The target, a response regulator from Rhodobacterales (possibly one domain of it): MIPAIVVDDVAADRYIARRRLAKSQAFAPVEESPDGASFLERFFTDGGLTATLSGAQSPCLVLMDINMPGMNGFETLEEMQRRIHALPGKGSEVLVMMYTSSDNPLDKSRAADFPIVRHYIVKPLSDASVAQIIEECRSARLH

The starting binder, an antibody Fv: VH: DVQLQQSGAELVRPGASVKLSCKASGYTFTDGVVHWVKQTPVHGLEWIGAIYPDDGDTAYSQKFKGKATKTADKSSSTAYMELRSLTSEDSAVYYCTINKIGSSNFGYWGQGTLVTVSS VL: DIVMTQSPKSMSMSVGERVTLSCKASENISNFVSWYQQKPEQSPKLLIYGASNRHTGVPDRFTGSGSATDFTLTLSSVQAEDLADYYCGQNKDLPLTFGAGTKLELK

In silico complex, binder last:
Amino acid sequence: MIPAIVVDDVAADRYIARRRLAKSQAFAPVEESPDGASFLERFFTDGGLTATLSGAQSPCLVLMDINMPGMNGFETLEEMQRRIHALPGKGSEVLVMMYTSSDNPLDKSRAADFPIVRHYIVKPLSDASVAQIIEECRSARLH
Amino acid sequence: DVQLQQSGAELVRPGASVKLSCKASGYTFTDGVVHWVKQTPVHGLEWIGAIYPDDGDTAYSQKFKGKATKTADKSSSTAYMELRSLTSEDSAVYYCTINKIGSSNFGYWGQGTLVTVSS
Amino acid sequence: DIVMTQSPKSMSMSVGERVTLSCKASENISNFVSWYQQKPEQSPKLLIYGASNRHTGVPDRFTGSGSATDFTLTLSSVQAEDLADYYCGQNKDLPLTFGAGTKLELK
């Protein structure tokens, strides 16, 4: 069972993503966060992932939107990396997929500069994308 | 230039079903999420649910599961909502509204459809 | 479900007066609030989104503010065309929910 969270400011988009991940039966109950600041406060503290999202055999999947009010997706990734850099070994606990309405090549290029970001998915979440996410999470198993 | 044109008023008997329509223009239909909202004097504005037209995926308020069924036809850029087993409590104005994927702004609303359920 | 509580239920004002409408959420909803105007026989019209951002074409006399649980819509100088019902709505979580509205009447 893969631990997972959707970080997105649009309630309907989070709901649909959660349902599509749950349909595969490969994920633990999917968590939701409405913005980057709430995500960092509740689920990804100074000590890394909280126990809710920690997986023994799999990194936590993070579906990360870019365009969120306050702390946007890239600012959230910057802060996640800062906290991970301070704690050796914690970077392998997360696997980020950008999950966004942006099809902009500059956003794709910027996302690729983050080592914790594995893929860039333009909304909505397809059955093919879910299958790919599962394969990536399983290939990135924790030791 | 975004417009949502809803179907005309309905006068129906208890126990019947009605299918409301919301025809969209002025944007790419599959780039928006269509929401349905019920309005009565007693309960005010109530969110019924949403549909993603590109694959027909839906969200429902728990209150309206079993009452309302939403569909979308991409070829006609039209969203539909069927209300079944009508009672007097279903008498209301029903609106459609949209947000573009990635946004939560309901900037465009249909004109509303009055449904009257009378015995 | 997140409950949105609006006050007052109605108010009467003179043209040119400053009006403040209140909306309170039953839990912290950050800034996930929109404000709508509805005139008789019309559909709702978006005024404010994200607690404080004016929708395109909304006059600058409309100002949204607040965060967490307490939100306000302020009209700096009420005009005759502002007579309407005003609703707040939250878009943090499903189901989306609305306040009961505030009726603004002239004199």

Binder residues carry H: for the heavy chain or L: for the light chain, and target residues have no prefix. Numbering is sequential along each chain.

The site centres on a helix bearing nonpolar surface (A11, A12, Y15, I16) and charges (D13, R14, R19, R20, K23). Loops add D9, V10, P34, D35, P69, K123 and P124. All structures and binding outcomes here are computed predictions, with nothing measured in a laboratory. Each round is compared with the reference, the best design so far.

Round 1. Does predicted binding survive H:D54Y intact?

Result: Yes, essentially intact, and the reference stays. In CDR-H2, aspartate only grazes P124, while tyrosine rests against it, as H:Y52 now does. H:D57 loses I16 and H:T58 loses its backbone hydrogen bond to R19, so gains and losses may cancel.

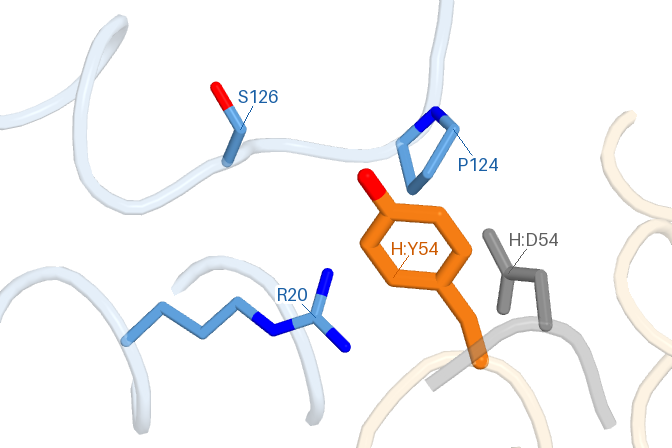
H:D54Y near R20, P124 and S126, with the old side chain gray, the new one orange and target residues blue. The close-ups each come from a single predicted structure, whose polar contacts are dashed; only those that persist from model to model count as bonds in the text.

Round 2. True or false: H:D31L makes the antibody a weaker predicted binder?

Result: False, it is predicted to be stronger and becomes the reference. This CDR-H1 aspartate has no steady target contact, and leucine just brushes P124. H:Y52 gains R20 and P124, while the same two contacts go as in round 1. A nonpolar neighbour may suit the proline better than a charge does.

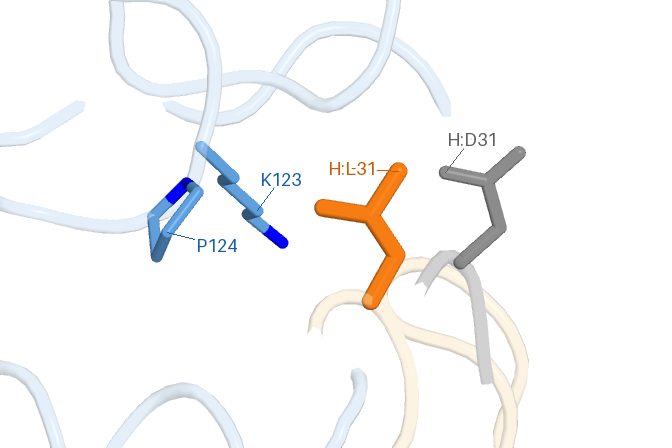
H:D31L near K123 and P124.

Round 3. Do H:L31Y and L:F32H leave the target bound more firmly in the model than the reference does?

Result: No, less firmly in the model, and both are dropped. Tyrosine makes fuller contact with P124. In CDR-L1, histidine keeps phenylalanine's contacts with D9 and P34 and adds hydrogen bonds to D35 and the P34 backbone. However, H:Y52 loses R20 and P124, and H:D57 loses its R20 salt bridge. Neither substitution can be blamed alone.

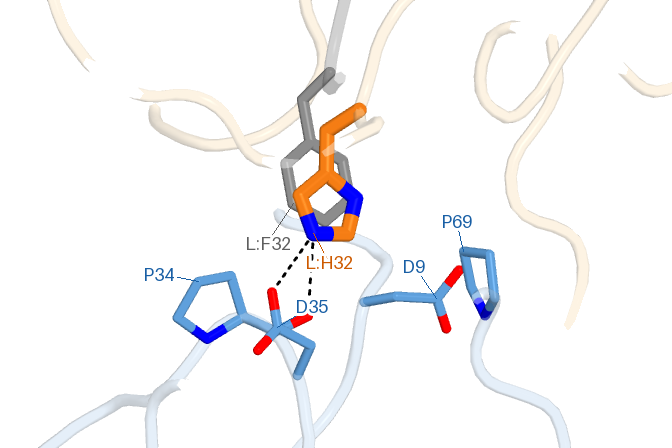
L:F32H with D9, P34, D35 and P69.

Round 4. Does modelled binding survive H:S104L intact?

Result: No, it is predicted to weaken sharply, so serine stays. This CDR-H3 serine sits against V10, and leucine reaches D9 and P69 as well. The extra contacts do not explain the loss, though a greasy group beside D9 might deprive that charge of water.

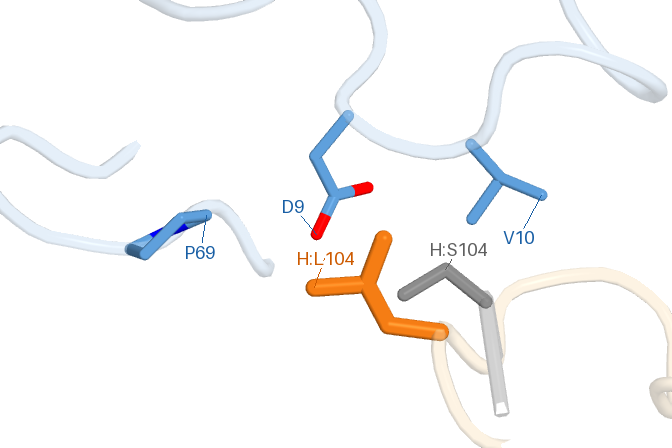
H:S104L with D9, V10 and P69.

Round 5. True or false: L:L94S makes for a weaker predicted binder?

Result: True, the prediction is far weaker, and leucine stays. In CDR-L3, leucine lies against A11 and Y15. With serine, the antibody cannot be placed reliably on the target. A small polar group probably cannot cover this nonpolar patch.

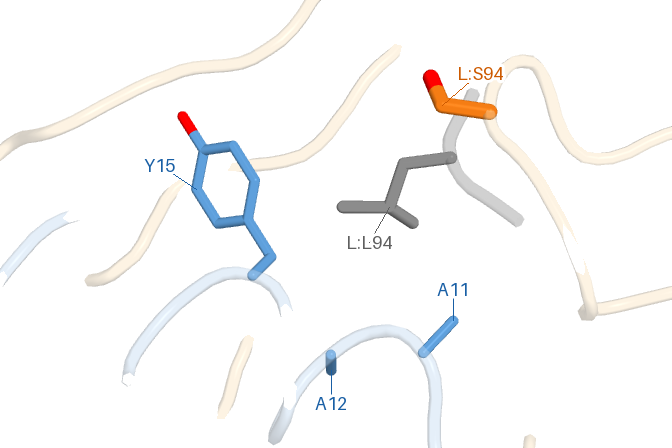
L:L94S with A11, A12 and Y15.

Round 6. Is the target predicted to be held more firmly after H:Y52F?

Result: Yes, the predicted hold is firmer, giving a new reference. The CDR-H2 ring keeps I16 but trades R20 and P124 for A12 and Y15. H:D57 gains I16 and a salt bridge to K23, and H:I101 gains P124. Shedding the hydroxyl plausibly lets the ring settle onto the helix's nonpolar face.

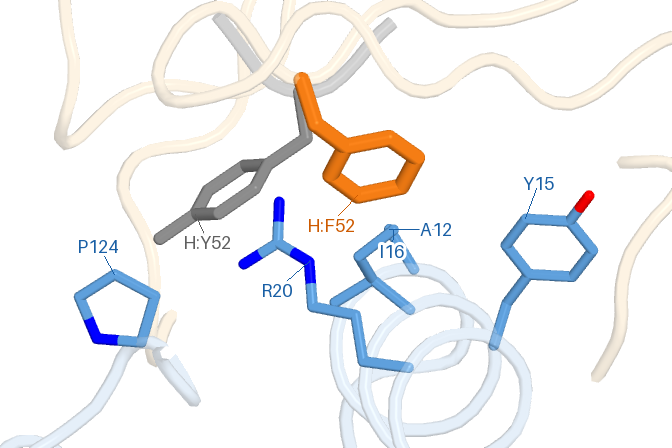
H:Y52F with A12, Y15, I16, R20 and P124.

Round 7. Does predicted binding survive H:N99S and H:I101P intact?

Result: No, it weakens greatly in the model, and neither is kept. In the reference's CDR-H3, asparagine skims V10, A12 and D13, while isoleucine leans on K123 and P124. The variant yields no dependable bound structure. Proline might distort the loop beside H:G102, whose backbone hydrogen-bonds to D13, but its effect is not isolated.

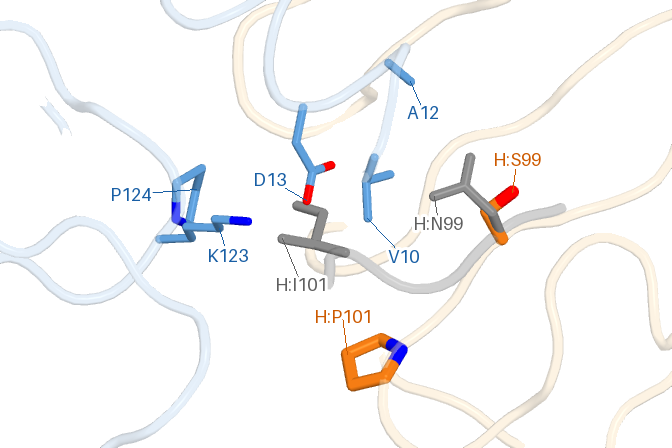
H:N99S and H:I101P laid onto the reference pose, with V10, A12, D13, K123 and P124.

Round 8. True or false: L:F32T weakens predicted binding?

Result: True, predicted binding weakens, and phenylalanine stays. The ring covers D9 and P34, whereas threonine hardly reaches D9. L:S30 gains a hydrogen bond to D35, but H:V33 loses A12 and H:D57 loses its salt bridges to R20 and K23. Threonine seems too small to support this edge of the interface.

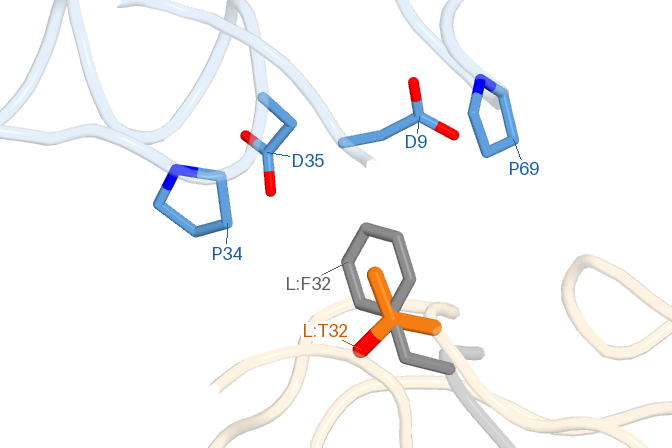
L:F32T with D9, P34, D35 and P69.

Round 9. Does H:A59L give a firmer computed grip than the reference has?

Result: No, the computed grip is far looser, so alanine remains. Its methyl group in CDR-H2 fits against Y15, and the leucine variant has no trustworthy placement. There is probably too little room for a larger side chain.

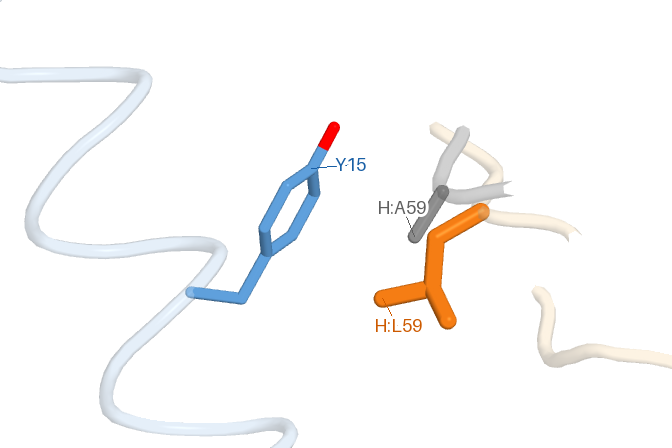
H:A59L beside Y15.

Round 10. Does modelled binding survive H:N105R and H:G107A intact?

Result: Yes, and it is predicted to improve, so both enter the reference. Neither CDR-H3 position touches the target steadily before or after, leaving the gain unexplained by contacts. An effect on loop shape or overall charge is possible.

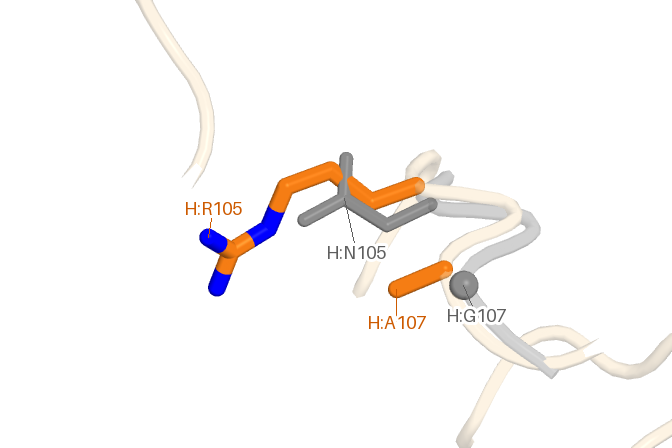
H:N105R and H:G107A, with no target residue close enough to draw.

Round 11. True or false: H:T58I with L:L94V makes a weaker predicted binder?

Result: True, predicted binding falls steeply, and the reference stands. In CDR-H2, isoleucine preserves threonine's backbone hydrogen bond to Y15. Valine gives up leucine's contact with Y15 and only grazes A11, while H:D57 loses I16 and its R20 salt bridge. Round 5 makes the shortened L:L94 the likelier cause, without proving it.

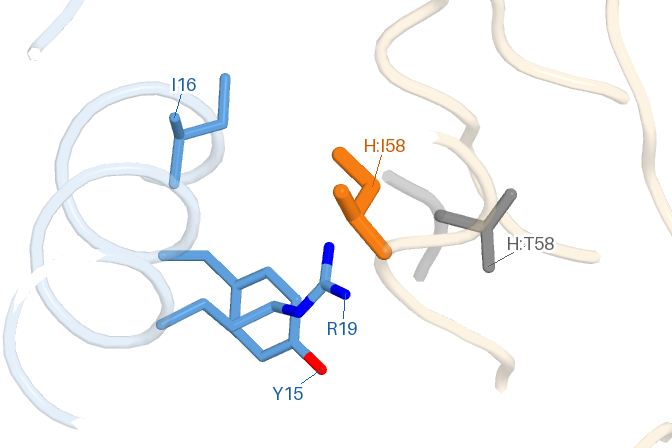
H:T58I with Y15, I16 and R19.

Round 12. Are H:D55Q and H:F106L expected to leave the target bound more firmly?

Result: Yes, firmer binding is expected, and this becomes the reference. In CDR-H2, aspartate's salt bridges to R20 and K23 give way to glutamine lying against R20. The CDR-H3 position has no steady target contact with either side chain. Removing one charge from among H:D54, H:D55 and H:D57 may ease repulsion within the loop, but either substitution could be responsible.

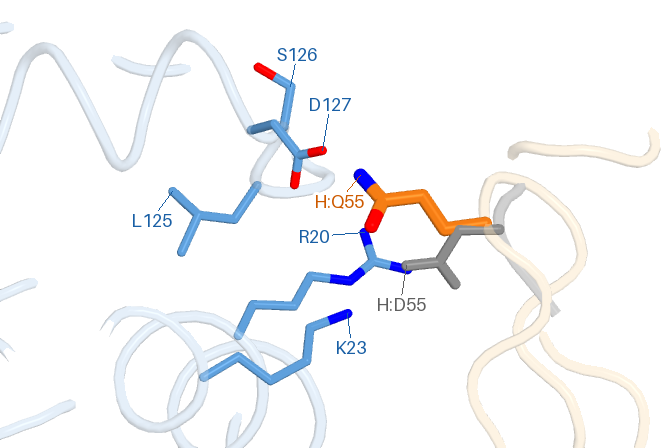
H:D55Q with R20, K23, L125, S126 and D127.

Round 13. Does predicted binding survive H:D57F intact?

Result: No, the prediction is much weaker, and aspartate stays. This CDR-H2 acid touches I16 and forms salt bridges with R20 and K23. Phenylalanine lies along R19, R20 and K23 but cannot balance their charge, and H:D54 also loses its R20 salt bridge. New hydrogen bonds from H:Q55 and the H:T58 backbone apparently fail to compensate.

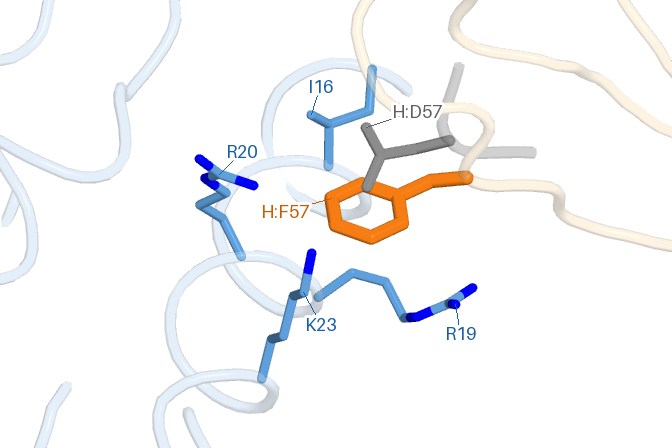
H:D57F with I16, R19, R20 and K23.

Round 14. True or false: L:F32Y with L:D93Y weakens modelled binding?

Result: True, modelled binding weakens, and both are dropped. L:Y32 keeps D9, adds P69 and trades packing against P34 for a hydrogen bond to its backbone. In CDR-L3, L:Y93 meets P34 but forfeits aspartate's salt bridge to R14. That lost charge pair is a plausible cause, though it is not tested alone.

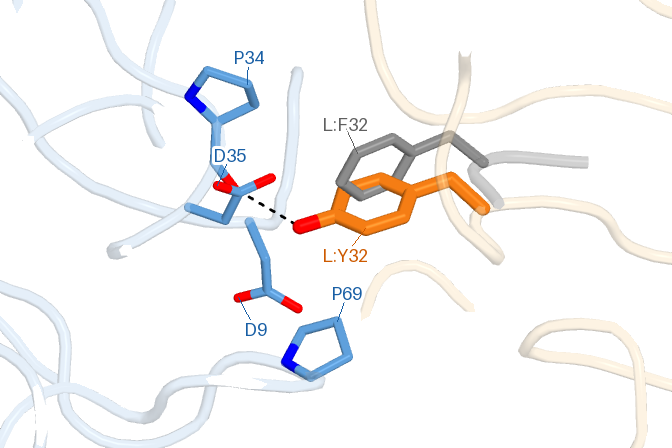
L:F32Y with D9, P34, D35 and P69.

Round 15. Do H:F52G and H:S104M give a firmer predicted hold than the reference has?

Result: No, the predicted hold is looser, and neither is kept. Glycine removes the ring covering A12, Y15 and I16, leaving a faint contact with I16. Methionine meets D9, whereas serine meets V10. Nearby contacts reshuffle, with H:V33 moving from A12 to I16. Uncovering the helix may be costly, but round 4 also casts suspicion on enlarging H:S104.

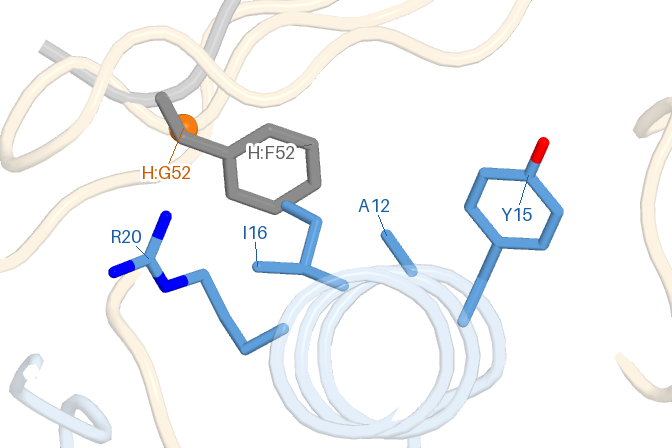
H:F52G with A12, Y15, I16 and R20.

Round 16. Does computed binding survive H:T58P intact?

Result: Yes, computed binding barely shifts, and the reference keeps threonine. Proline loses the backbone hydrogen bond to Y15 and only brushes that residue. The bond may contribute little, or proline's rigidity may offset its loss.

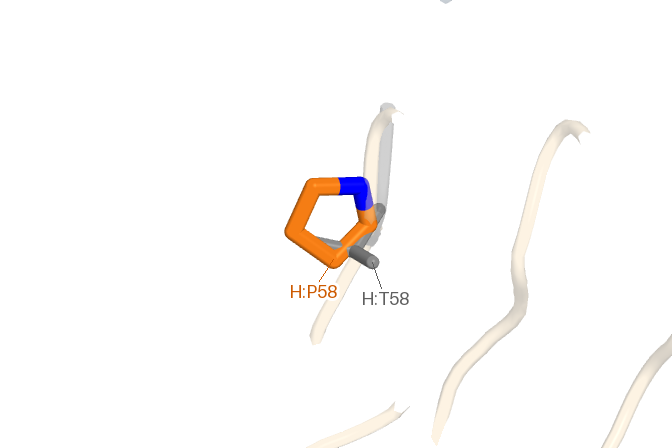
H:T58P, with no target residue close enough to draw.

Round 17. True or false: H:D54L with H:D57S makes a weaker predicted binder?

Result: True, it is predicted to be far weaker, and the reference stands. Leucine exchanges the R20 salt bridge for contact with P124. Serine gives up salt bridges to R20 and K23 and scarcely reaches I16 and R20. Losing both acids probably leaves this basic patch poorly matched, consistent with round 13.

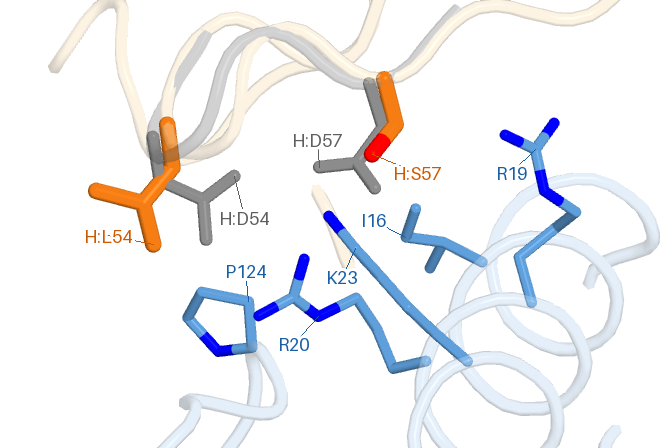
H:D54L and H:D57S with I16, R19, R20, K23 and P124.

The best design overall is the reference from round 12: VH: DVQLQQSGAELVRPGASVKLSCKASGYTFTLGVVHWVKQTPVHGLEWIGAIFPDQGDTAYSQKFKGKATKTADKSSSTAYMELRSLTSEDSAVYYCTINKIGSSRLAYWGQGTLVTVSS VL: DIVMTQSPKSMSMSVGERVTLSCKASENISNFVSWYQQKPEQSPKLLIYGASNRHTGVPDRFTGSGSATDFTLTLSSVQAEDLADYYCGQNKDLPLTFGAGTKLELK

It carries H:D31L, H:Y52F, H:D55Q, H:N105R, H:F106L and H:G107A. It is predicted to bind far better than the starting antibody, and its interface is modelled with confidence.

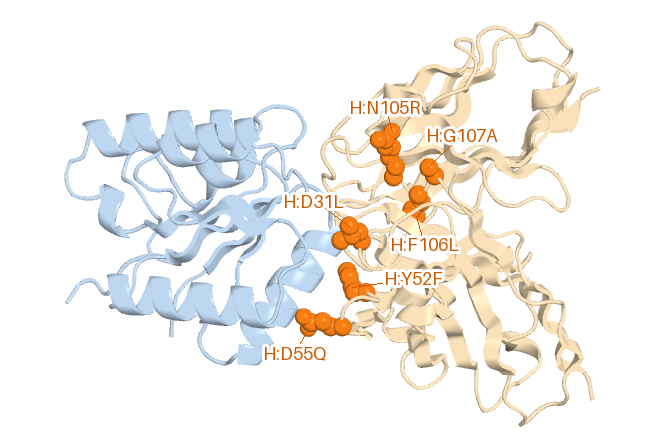
The final complex, with the target pale blue, the binder pale orange and side chains that differ from the start as orange spheres.

The predictions favor a binder that covers the helix's nonpolar face with closely fitted side chains: H:F52 over A12, Y15 and I16, L:L94 over A11 and Y15, and the small H:A59 against Y15. Around that core they favor acids facing basic residues, most clearly H:D57 with R20 and K23. L:D93 pairs with R14 and H:D54 with R20, although the evidence for needing either is weaker, and neutral H:Q55 is accommodated.

At the flanking loops, the favored design sets the plain aromatic ring of L:F32 against D9 and P34, nonpolar H:I101 against K123 and P124, and small H:S104 against V10. Leucine is preferred to aspartate at H:31, near P124.

The predictions argue against shrinking L:L94 or L:F32, adding bulk at H:A59 or H:S104, and removing the charge of H:D57. Proline at H:101 is also suspect. Extra contacts alone are a poor guide, since the favored side chains are those whose size and charge match the surface they face.